Target, MORN repeat-containing protein 5 from Thalassiosirophycidae (possibly a single domain of it): MDSSKNNQRPTEEQRPRSLSVENSNYTIAGIKGKYTGEINQEGKPHGSGSFVREHGGITYVGEWRDGGRVREGAYYNGGRLLGNVVWE

Starting design, an antibody Fv with VH (HC) and VL (LC), each chain numbered sequentially from its first residue: VH: EVQLVESGGGLVKPGGSLRLSCAASGFSFEFQAMHWVRQAPGKGLEWVSSIHNVGNLPYYADSVKGRFTISRDNSGNSLFLQMNSLRVEDTAVYYCARPPAIDLDFTNVKVKDNWGQGTLVTVSS VL: QSVLTQTPSASGTPGQRVTISCSGSRSIIGGNFVYWFQQFPGAAPQLLIYRNDSRPSGVPARFSGSKSDTSASLAISGLRSEDEAHYYCAAGDSSRNRYVFGGGTKVTVL

The predicted pose of the binder on its target:
Amino acid sequence: MDSSKNNQRPTEEQRPRSLSVENSNYTIAGIKGKYTGEINQEGKPHGSGSFVREHGGITYVGEWRDGGRVREGAYYNGGRLLGNVVWE
Amino acid sequence: EVQLVESGGGLVKPGGSLRLSCAASGFSFEFQAMHWVRQAPGKGLEWVSSIHNVGNLPYYADSVKGRFTISRDNSGNSLFLQMNSLRVEDTAVYYCARPPAIDLDFTNVKVKDNWGQGTLVTVSS
Amino acid sequence: QSVLTQTPSASGTPGQRVTISCSGSRSIIGGNFVYWFQQFPGAAPQLLIYRNDSRPSGVPARFSGSKSDTSASLAISGLRSEDEAHYYCAAGDSSRNRYVFGGGTKVTVL
Repeated sequence: MDSSKNNQRPTEEQRPRSLSVENSNYTIAGIKGKYTGEINQEGKPHGSGSFVREHGGITYVGEWRDGGRVREGAYYNGGRLLGNVVWE
Repeated sequence: EVQLVESGGGLVKPGGSLRLSCAASGFSFEFQAMHWVRQAPGKGLEWVSSIHNVGNLPYYADSVKGRFTISRDNSGNSLFLQMNSLRVEDTAVYYCARPPAIDLDFTNVKVKDNWGQGTLVTVSS
Repeated sequence: QSVLTQTPSASGTPGQRVTISCSGSRSIIGGNFVYWFQQFPGAAPQLLIYRNDSRPSGVPARFSGSKSDTSASLAISGLRSEDEAHYYCAAGDSSRNRYVFGGGTKVTVL
């Protein structure tokens, strides 16, 4: 939904762009690992993203809000689905 | 509030094809792995196929490999099963299912599965 | 024959304990989480037990699960007429990239 192309529609200000990182070090709920996905302005996971634990190979893929996992996601190990997750 | 609604079942001759659809609502479909499970009349449940939410990686039961193709359209919240070279033994009610969630880290998760009501496929001359 | 083997039927009177077994290989039962599903006539299945022995919210405590390396069990204590249904065990089989269901057990309340 970006612009632009570029004949204007009125007054709408420049739309904010999503920020993202790739394979970046994070600690999530006390677990160290690598996060890939969208972040908020404070650099916290926010939007769609994945987190690979430093040890054990477990990967979470799902939705994030302000550094926390929300709504729905899934856990994997070595490409094998461990299960879906629905956060309370 | 979560709904899974299957469609596309019907009567088909052996060797024919059908495409099943499953419309999903009430959850973030794109972040959930999904299954097709079938049940022949008067028989038990049989897993048919799964598709992950990452990479759209498909998996199939041996009895359907090479004949069935699972796919998904995340923007349209839809799951599909293309069934080719149908056989009489494929006759069943086909369910679209969201498999149960797991709790890995003693976190606040809901453990919930969801199933549609099924669509009947009959393969007969 | 199913990869997961269940007795086809079990019965009891109200108040009794009924146990359903699910047998399989060590690589399937021992190496994977076992799930149990309840299916009433004319309805889709519903999850009853996950991760071998855990109950989802809303499932009564009279349902319990357990597992060994080659067997899983579902027990119904205090059997009620509303427990009359088919029960299926299920597990992933990561060595063959598949899921499997047991053949099902019809529980009859006498």

Every structure here is predicted, and every change in binding comes from a computational model that scores those predicted interfaces; nothing is measured.

## Trial 1: HC T107Y, HC N108V

The mutations HC T107Y and HC N108V, neighbors in CDR-H3, are together predicted to bind more weakly than the starting design, which remains the working design. In that design HC T107 rests against target W87. HC N108 lies along target E88 and pairs with it backbone to backbone. The model can't place the double mutant reliably, so its new contacts are unknown. One likely factor is the loss of polarity at HC 108, since valine's side chain has nothing to offer a charged neighbor such as target E88.

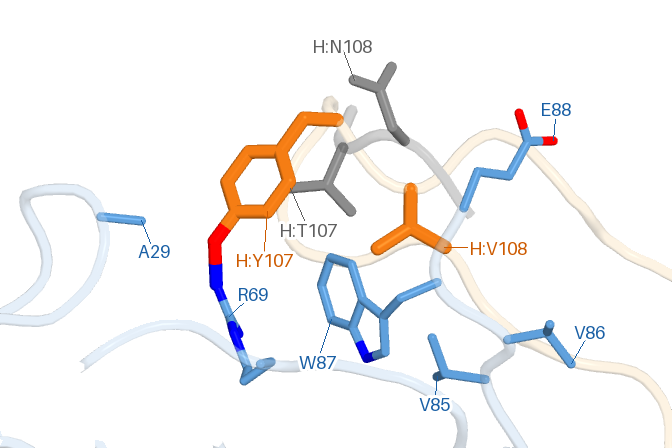
HC T107Y and HC N108V near target W87 and E88, with the old side chains in gray, the new ones in orange and the target's residues in blue. Here and below, any dashes link polar atoms that lie close in one sampled model; the description keeps to bonds found in a majority of the models.

## Trial 2: HC R98G, HC T107I, LC Y35K

Here HC R98G and HC T107I change CDR-H3 while LC Y35K changes CDR-L1, and the trio is computed to be unfavorable. None is carried forward. In the working design HC R98 forms a salt bridge with target E72, HC T107 touches target W87, and LC Y35 only grazes target L82. The variant's own interface is too uncertain to read. Glycine has no charge to set against target E72, which probably accounts for part of the loss, but the trial doesn't separate the three mutations.

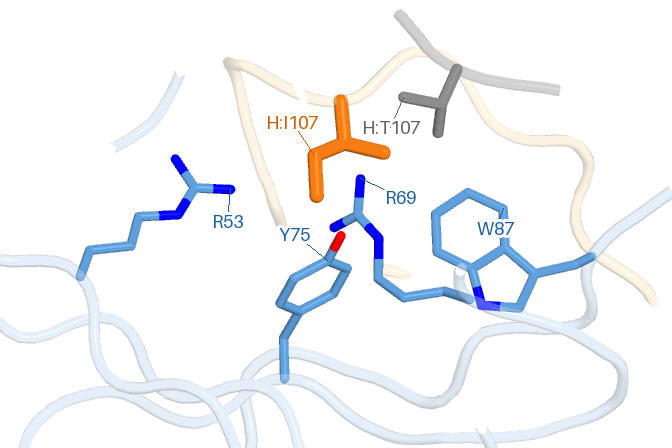
HC T107I, laid onto the earlier design's pose, with target R53, R69, Y75 and W87.

## Trial 3: HC A33T, HC D105T

HC A33T in CDR-H1 and HC D105T in CDR-H3 are tried as a pair, and the pair is predicted to bind more weakly. The working design stays as it was. There, HC A33 sits against target L81 and its backbone hydrogen-bonds to target N84. HC D105 makes salt bridges with target R53 and R69 and a hydrogen bond to target Y75. No trustworthy placement exists for the two threonines. A plausible reason is that threonine is neutral, so two target arginines lose a negative partner.

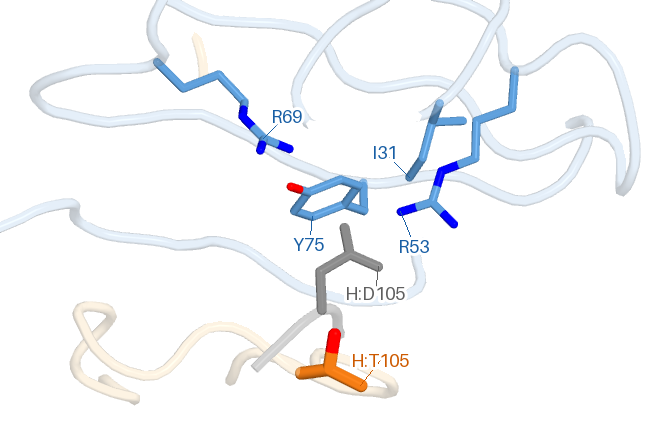
HC D105T near target R53, R69 and Y75.

## Trial 4: HC Q32L, HC I102P

With HC Q32L in CDR-H1 and HC I102P in CDR-H3, computed binding becomes weaker, and both mutations are dropped. HC Q32 lies against target E72 and N84 in the working design, and its side chain hydrogen-bonds to the backbones of target G73 and V85. HC I102 packs among target Y75, L82 and G83 and pairs through its backbone with target N84. What replaces these contacts can't be said with confidence. Leucine is close to glutamine in size but can't hydrogen-bond through its side chain, which may explain some of the cost.

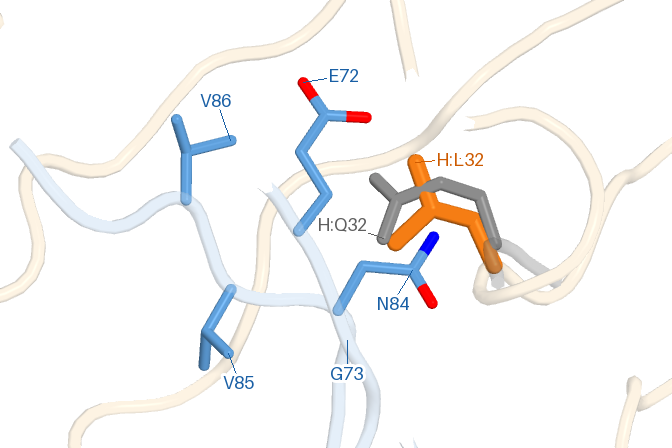
HC Q32L near target E72, G73, N84 and V85.

## Trial 5: HC P99L, HC F106E

HC P99L and HC F106E, both in CDR-H3, are computed to be favorable together, and the pair becomes the working design. HC 99 touches target N84 only lightly, before and after. HC 106 changes much more: the phenylalanine has no lasting contact with the target, whereas the glutamate forms a salt bridge with target R69, hydrogen-bonds to target Y75 and packs against target Y75 and W87. HC K112 also gains contact with target V86. In exchange, HC Q32 loses its hydrogen bond to the backbone of target V85, and HC I102 moves off target Y75 and G83. The likeliest source of the gain is the new negative charge facing target R69, though HC P99L is not tested alone.

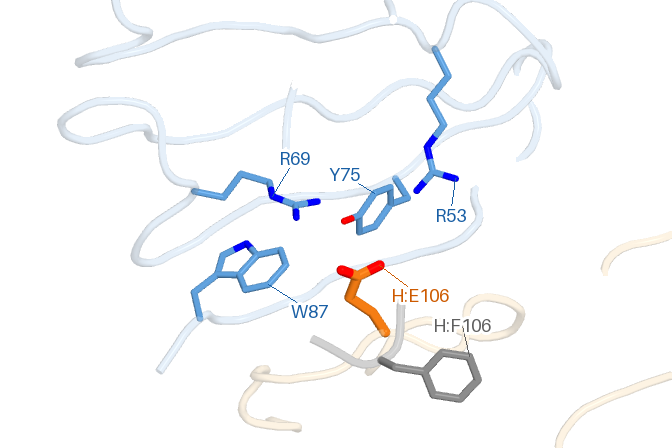
HC F106E near target R53, R69, Y75 and W87.

## Trial 6: HC F27G, HC F31V

Two CDR-H1 phenylalanines are cut down by HC F27G and HC F31V, and the result is predicted to bind far more weakly. The working design is kept. In it HC F27 lies on target E72, while HC F31 covers a wider patch of target S48, V61, G62, E63 and E72. The variant's contacts can't be modelled with confidence. Both replacements are smaller and lack an aromatic ring, so a loss of packing surface is a reasonable inference; how the damage divides between them is unknown.

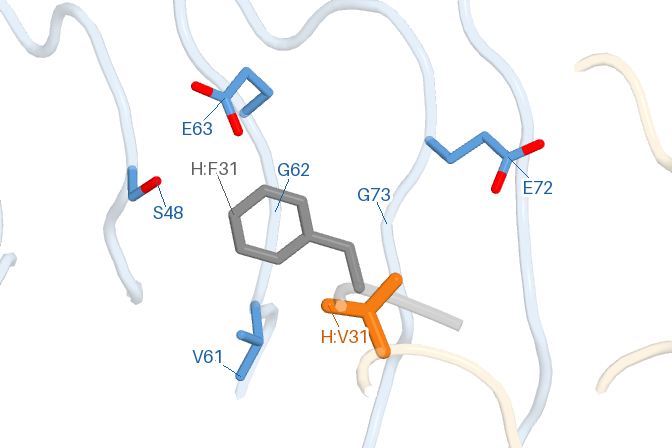
HC F31V near target S48, V61, G62, E63 and E72.

## Trial 7: HC S28G, HC L104K

HC S28G in CDR-H1, joined with HC L104K in CDR-H3, is computed to be strongly unfavorable, and neither mutation is retained. HC S28 hydrogen-bonds to target E63 and E72 through its side chain, and to target E72 through its backbone as well. HC L104 packs on target Y75. The model settles on no dependable arrangement for the variant. Glycine has no side chain with which to keep the serine's hydrogen bonds, a probable part of the loss, but the lysine at HC 104 may matter just as much.

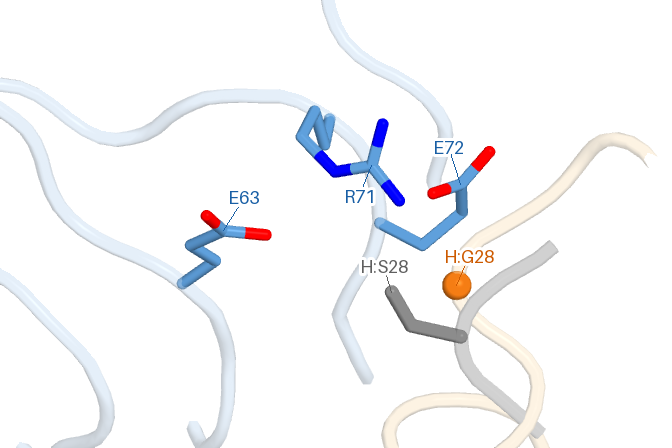
HC S28G near target E63 and E72.

## Trial 8: HC H52R, HC E106F

HC H52R alters CDR-H2, and HC E106F puts the starting phenylalanine back into CDR-H3 while HC L99 stays. Predicted binding is far weaker, and the working design doesn't change. HC H52 packs on target Y76, R80 and L81; HC E106 holds target R69 by a salt bridge and also contacts target Y75 and W87. Where the new side chains go is unclear. Removing the negative charge near target R69 probably contributes, in keeping with trial 5, although HC H52R shares any blame.

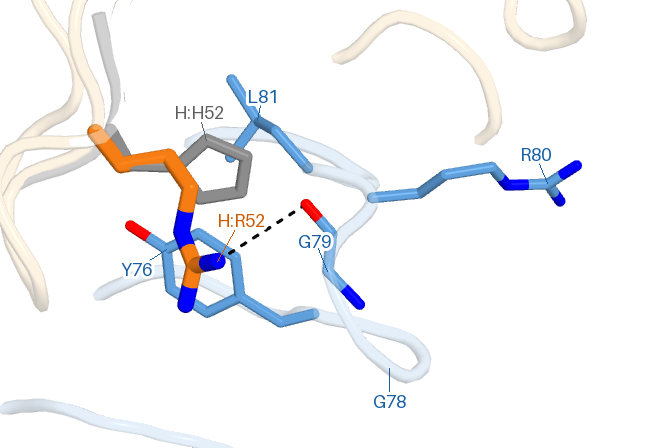
HC H52R near target Y76, G79, R80 and L81.

## Trial 9: HC F27Y, HC A33G, HC I102L

Three conservative-looking mutations, HC F27Y and HC A33G in CDR-H1 and HC I102L in CDR-H3, are predicted to bind more weakly as a set. All three are set aside. The working design has HC F27 on target E72, HC A33 on target L81 with its backbone bonded to target N84, and HC I102 both packed on and backbone-paired with target L82. The variant's interface isn't resolved well enough to compare. Glycine offers target L81 less to pack against than alanine does, which might account for some of the loss.

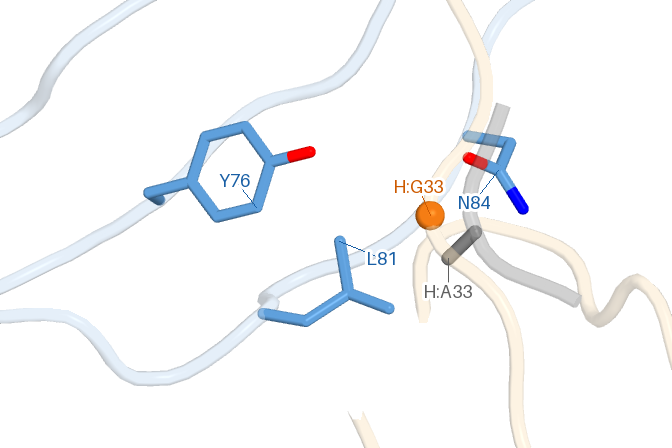
HC A33G near target Y76, L81 and N84.

## Trial 10: HC F27L, HC A101T

HC F27L in CDR-H1 and HC A101T in CDR-H3 are computed to be unfavorable together, so the working design stands. This time the new contacts can be read. HC L27 makes only slight contact with target E72, where the phenylalanine packed firmly. HC A101 packs on target G83; the threonine instead pairs with it backbone to backbone. Elsewhere HC S28 loses a hydrogen bond to target E72, HC F31 loses its packing there, and HC H52 leaves target R80. Leucine lacks phenylalanine's flat aromatic ring, and that may loosen the cluster around target E72.

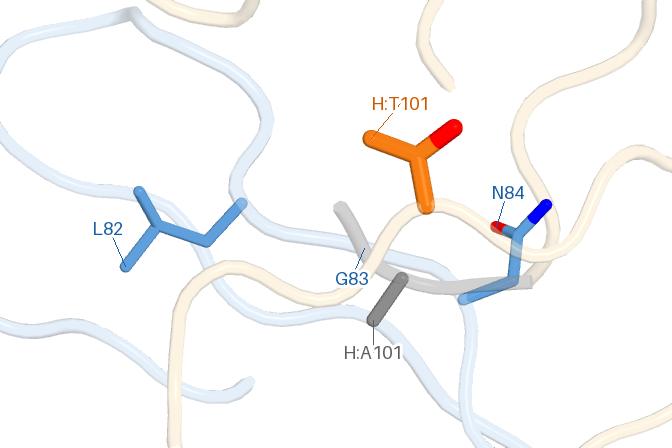
HC A101T near target L82, G83 and N84.

## Trial 11: HC Y59V, HC D103R

Next come HC Y59V, at the edge of CDR-H2, and HC D103R in CDR-H3. Together they are predicted to bind more weakly and are not adopted. The side chain of HC Y59 hydrogen-bonds to the backbone of target G79, and the valine keeps no lasting contact. HC D103 packs on target L82, while the arginine pairs with that residue through its backbone. Valine has no hydroxyl group to hydrogen-bond with, so HC Y59V looks costly, but the effect of HC D103R remains unseparated.

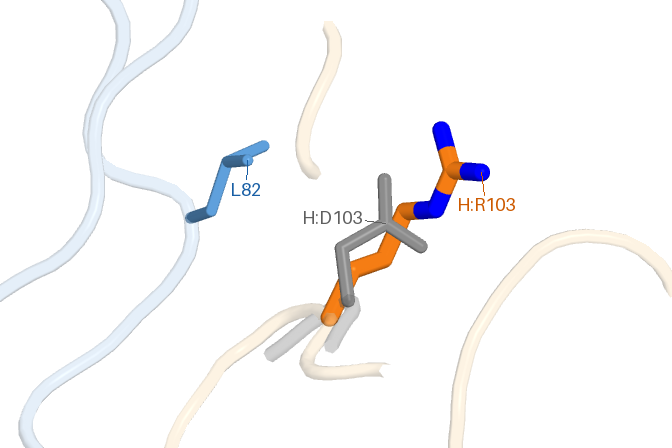
HC D103R near target L82.

## Trial 12: HC N53H, HC L57N

HC N53H and HC L57N, both in CDR-H2, are computed to be favorable as a pair, and they join the working design. HC N53 packs on target Y76 and hydrogen-bonds to it through both backbone and side chain. The histidine keeps all of this and adds packing on target V61. HC 57 brushes target G79 with either residue. Nearby, HC H52 gives up target R80 and L81 for target G79, and HC V54 loses target V61. Histidine's larger, aromatic side chain plausibly suits the surface formed by target Y76 and V61.

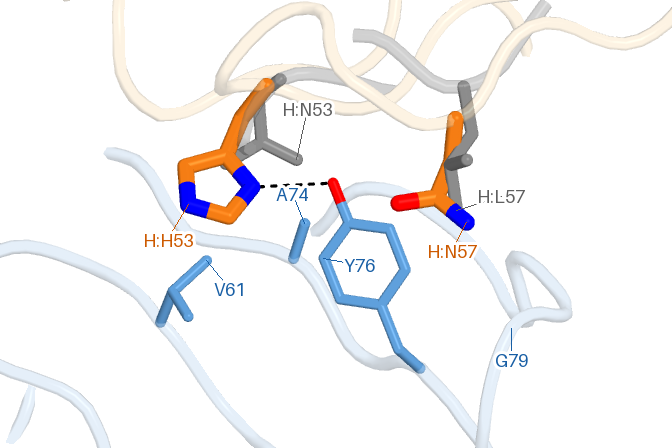
HC N53H and HC L57N near target V61, Y76 and G79.

## Trial 13: HC A33V, HC H52N

HC A33V in CDR-H1 and HC H52N in CDR-H2 are predicted to bind more tightly in combination, and the working design now carries both. HC A33 packs on target L81; the valine does so too and adds target Y76, while its backbone stays bonded to target N84. HC H52 packs on target Y76 and G79 and its side chain hydrogen-bonds to the backbone of target G79, but the asparagine keeps only target Y76. HC E106 gains a second salt bridge, to target R53. The extra nonpolar bulk of valine is the more visible benefit, though the pair is never split.

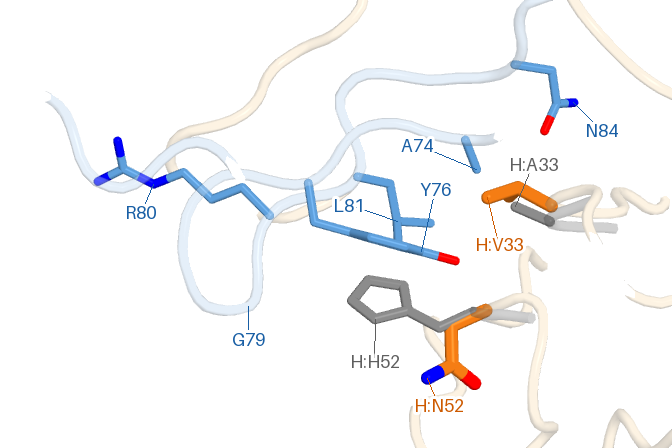
HC A33V and HC H52N near target Y76, G79, L81 and N84.

## Trial 14: HC E106R, HC N108F

HC E106R and HC N108F both fall in CDR-H3, and their combination is computed to be far weaker. The working design is untouched. HC E106 bridges target R53 and R69, hydrogen-bonds to target Y75 and packs on target W87; the arginine holds none of these steadily. HC N108 loses its backbone pairing and packing with target E88, and the phenylalanine only skims target W87. HC L99 also loses a backbone hydrogen bond to target N84. An arginine facing two target arginines should be repelled, which likely explains much of the drop.

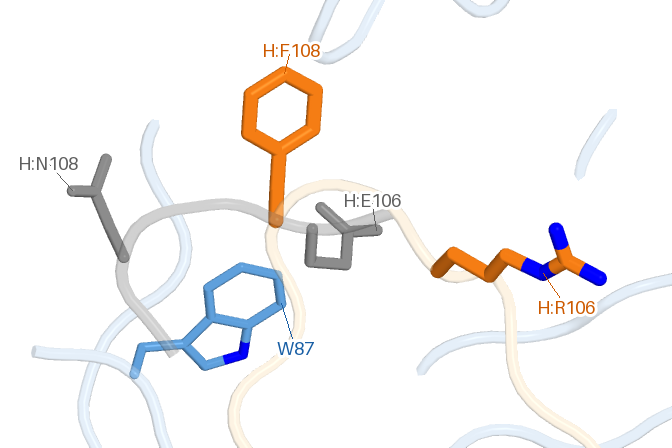
HC E106R and HC N108F near target W87, with the old binder laid onto the new pose.

## Trial 15: HC E106Y, HC K110V

HC E106Y and HC K110V, again in CDR-H3, are predicted to bind much more weakly, and the working design keeps its glutamate and lysine. HC Y106 packs on target Y75 and L82 but gives up the salt bridges to target R53 and R69. HC K110 pairs by backbone with target V86 and packs on target V86 and E88; the valine pairs with target N84 instead and keeps only the packing on target V86. HC A101 and HC N108 lose their backbone pairings with target N84 and E88. Tyrosine fills space but carries no negative charge, a probable reason it can't replace glutamate here.

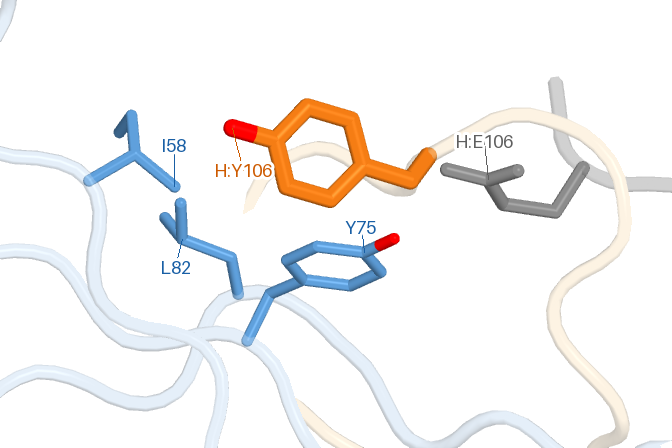
HC E106Y near target I58, Y75 and L82, with the old binder laid onto the new pose.

## Trial 16: HC P100Y, HC A101V, LC R96L

HC P100Y and HC A101V in CDR-H3 are combined with LC R96L in CDR-L3. The trio is computed to be favorable and enters the working design. Its direct contacts don't show why. HC 100 touches target N84 faintly before and after, HC V101 has lighter contact with target G83 than the alanine had and loses the backbone pairing with target N84, and LC 96 has no lasting contact either way. Elsewhere, HC Q32 regains its hydrogen bond to the backbone of target V85, and HC I102 returns to target Y75 and G83. Against that, HC L99 loses its backbone bond to target N84 and HC K112 leaves target V86. The gain belongs to the set, with no single mutation identified.

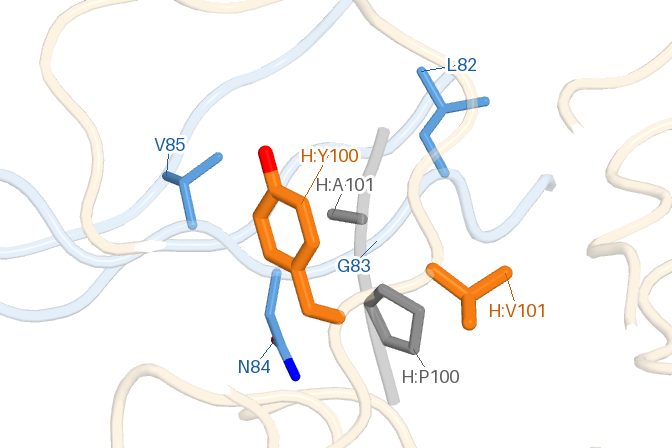
HC P100Y and HC A101V near target L82, G83, N84 and V85.

## The best design

The working design after trial 16 is the best overall, and it is predicted to bind far more tightly than the starting design.

Final design, VH and VL: VH: EVQLVESGGGLVKPGGSLRLSCAASGFSFEFQVMHWVRQAPGKGLEWVSSINHVGNNPYYADSVKGRFTISRDNSGNSLFLQMNSLRVEDTAVYYCARLYVIDLDETNVKVKDNWGQGTLVTVSS VL: QSVLTQTPSASGTPGQRVTISCSGSRSIIGGNFVYWFQQFPGAAPQLLIYRNDSRPSGVPARFSGSKSDTSASLAISGLRSEDEAHYYCAAGDSSLNRYVFGGGTKVTVL

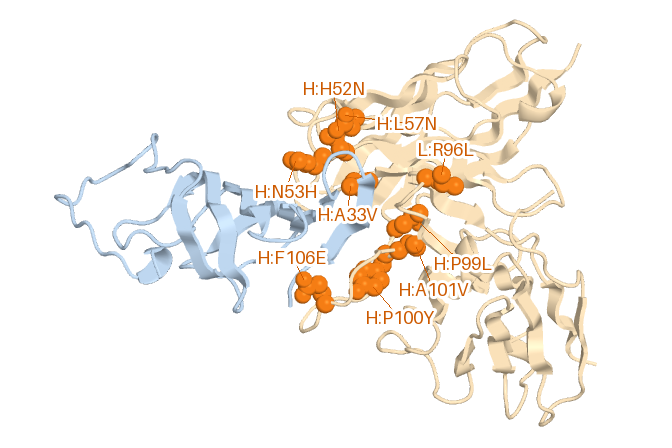
The whole final complex, with the target in pale blue, the binder in pale orange and the side chains that differ from the start as orange spheres.

## What this target wants from a binder

The predictions favor a binder that works mainly through its heavy chain and matches charge to charge. The clearest case is HC 106, which faces target R53 and R69. Glutamate does well there, while phenylalanine, arginine and tyrosine all fare worse, though always with another mutation present. A negative side chain is the one to keep, and a positive one is the one to avoid.

Target E72 calls for the opposite. HC R98 meets it with positive charge, HC S28 and HC Q32 with hydrogen bonds, and HC F27 and HC F31 with aromatic packing. Every set that changes one of these residues is computed to be weaker, including those with tyrosine or leucine at HC 27, so the predictions favor leaving this group alone.

Around target Y76 and L81, a modest nonpolar side chain suits HC 33: valine appears in a favorable pair, threonine and glycine in unfavorable sets. Histidine at HC 53 and asparagine at HC 52 also belong to favorable pairs, while arginine at HC 52 is best avoided. HC Y59 is worth keeping for its hydrogen bond to the backbone of target G79.

Along the rest of CDR-H3, HC N108 and HC K110 pair by backbone with target E88 and V86, and nonpolar replacements there appear only in weaker sets. HC I102 and HC L104 supply nonpolar packing near target Y75; proline or leucine at the first and lysine at the second also go with losses. HC 99, HC 100, HC 101 and LC 96 changed in favorable combinations, but their contacts are too slight to support a firm rule.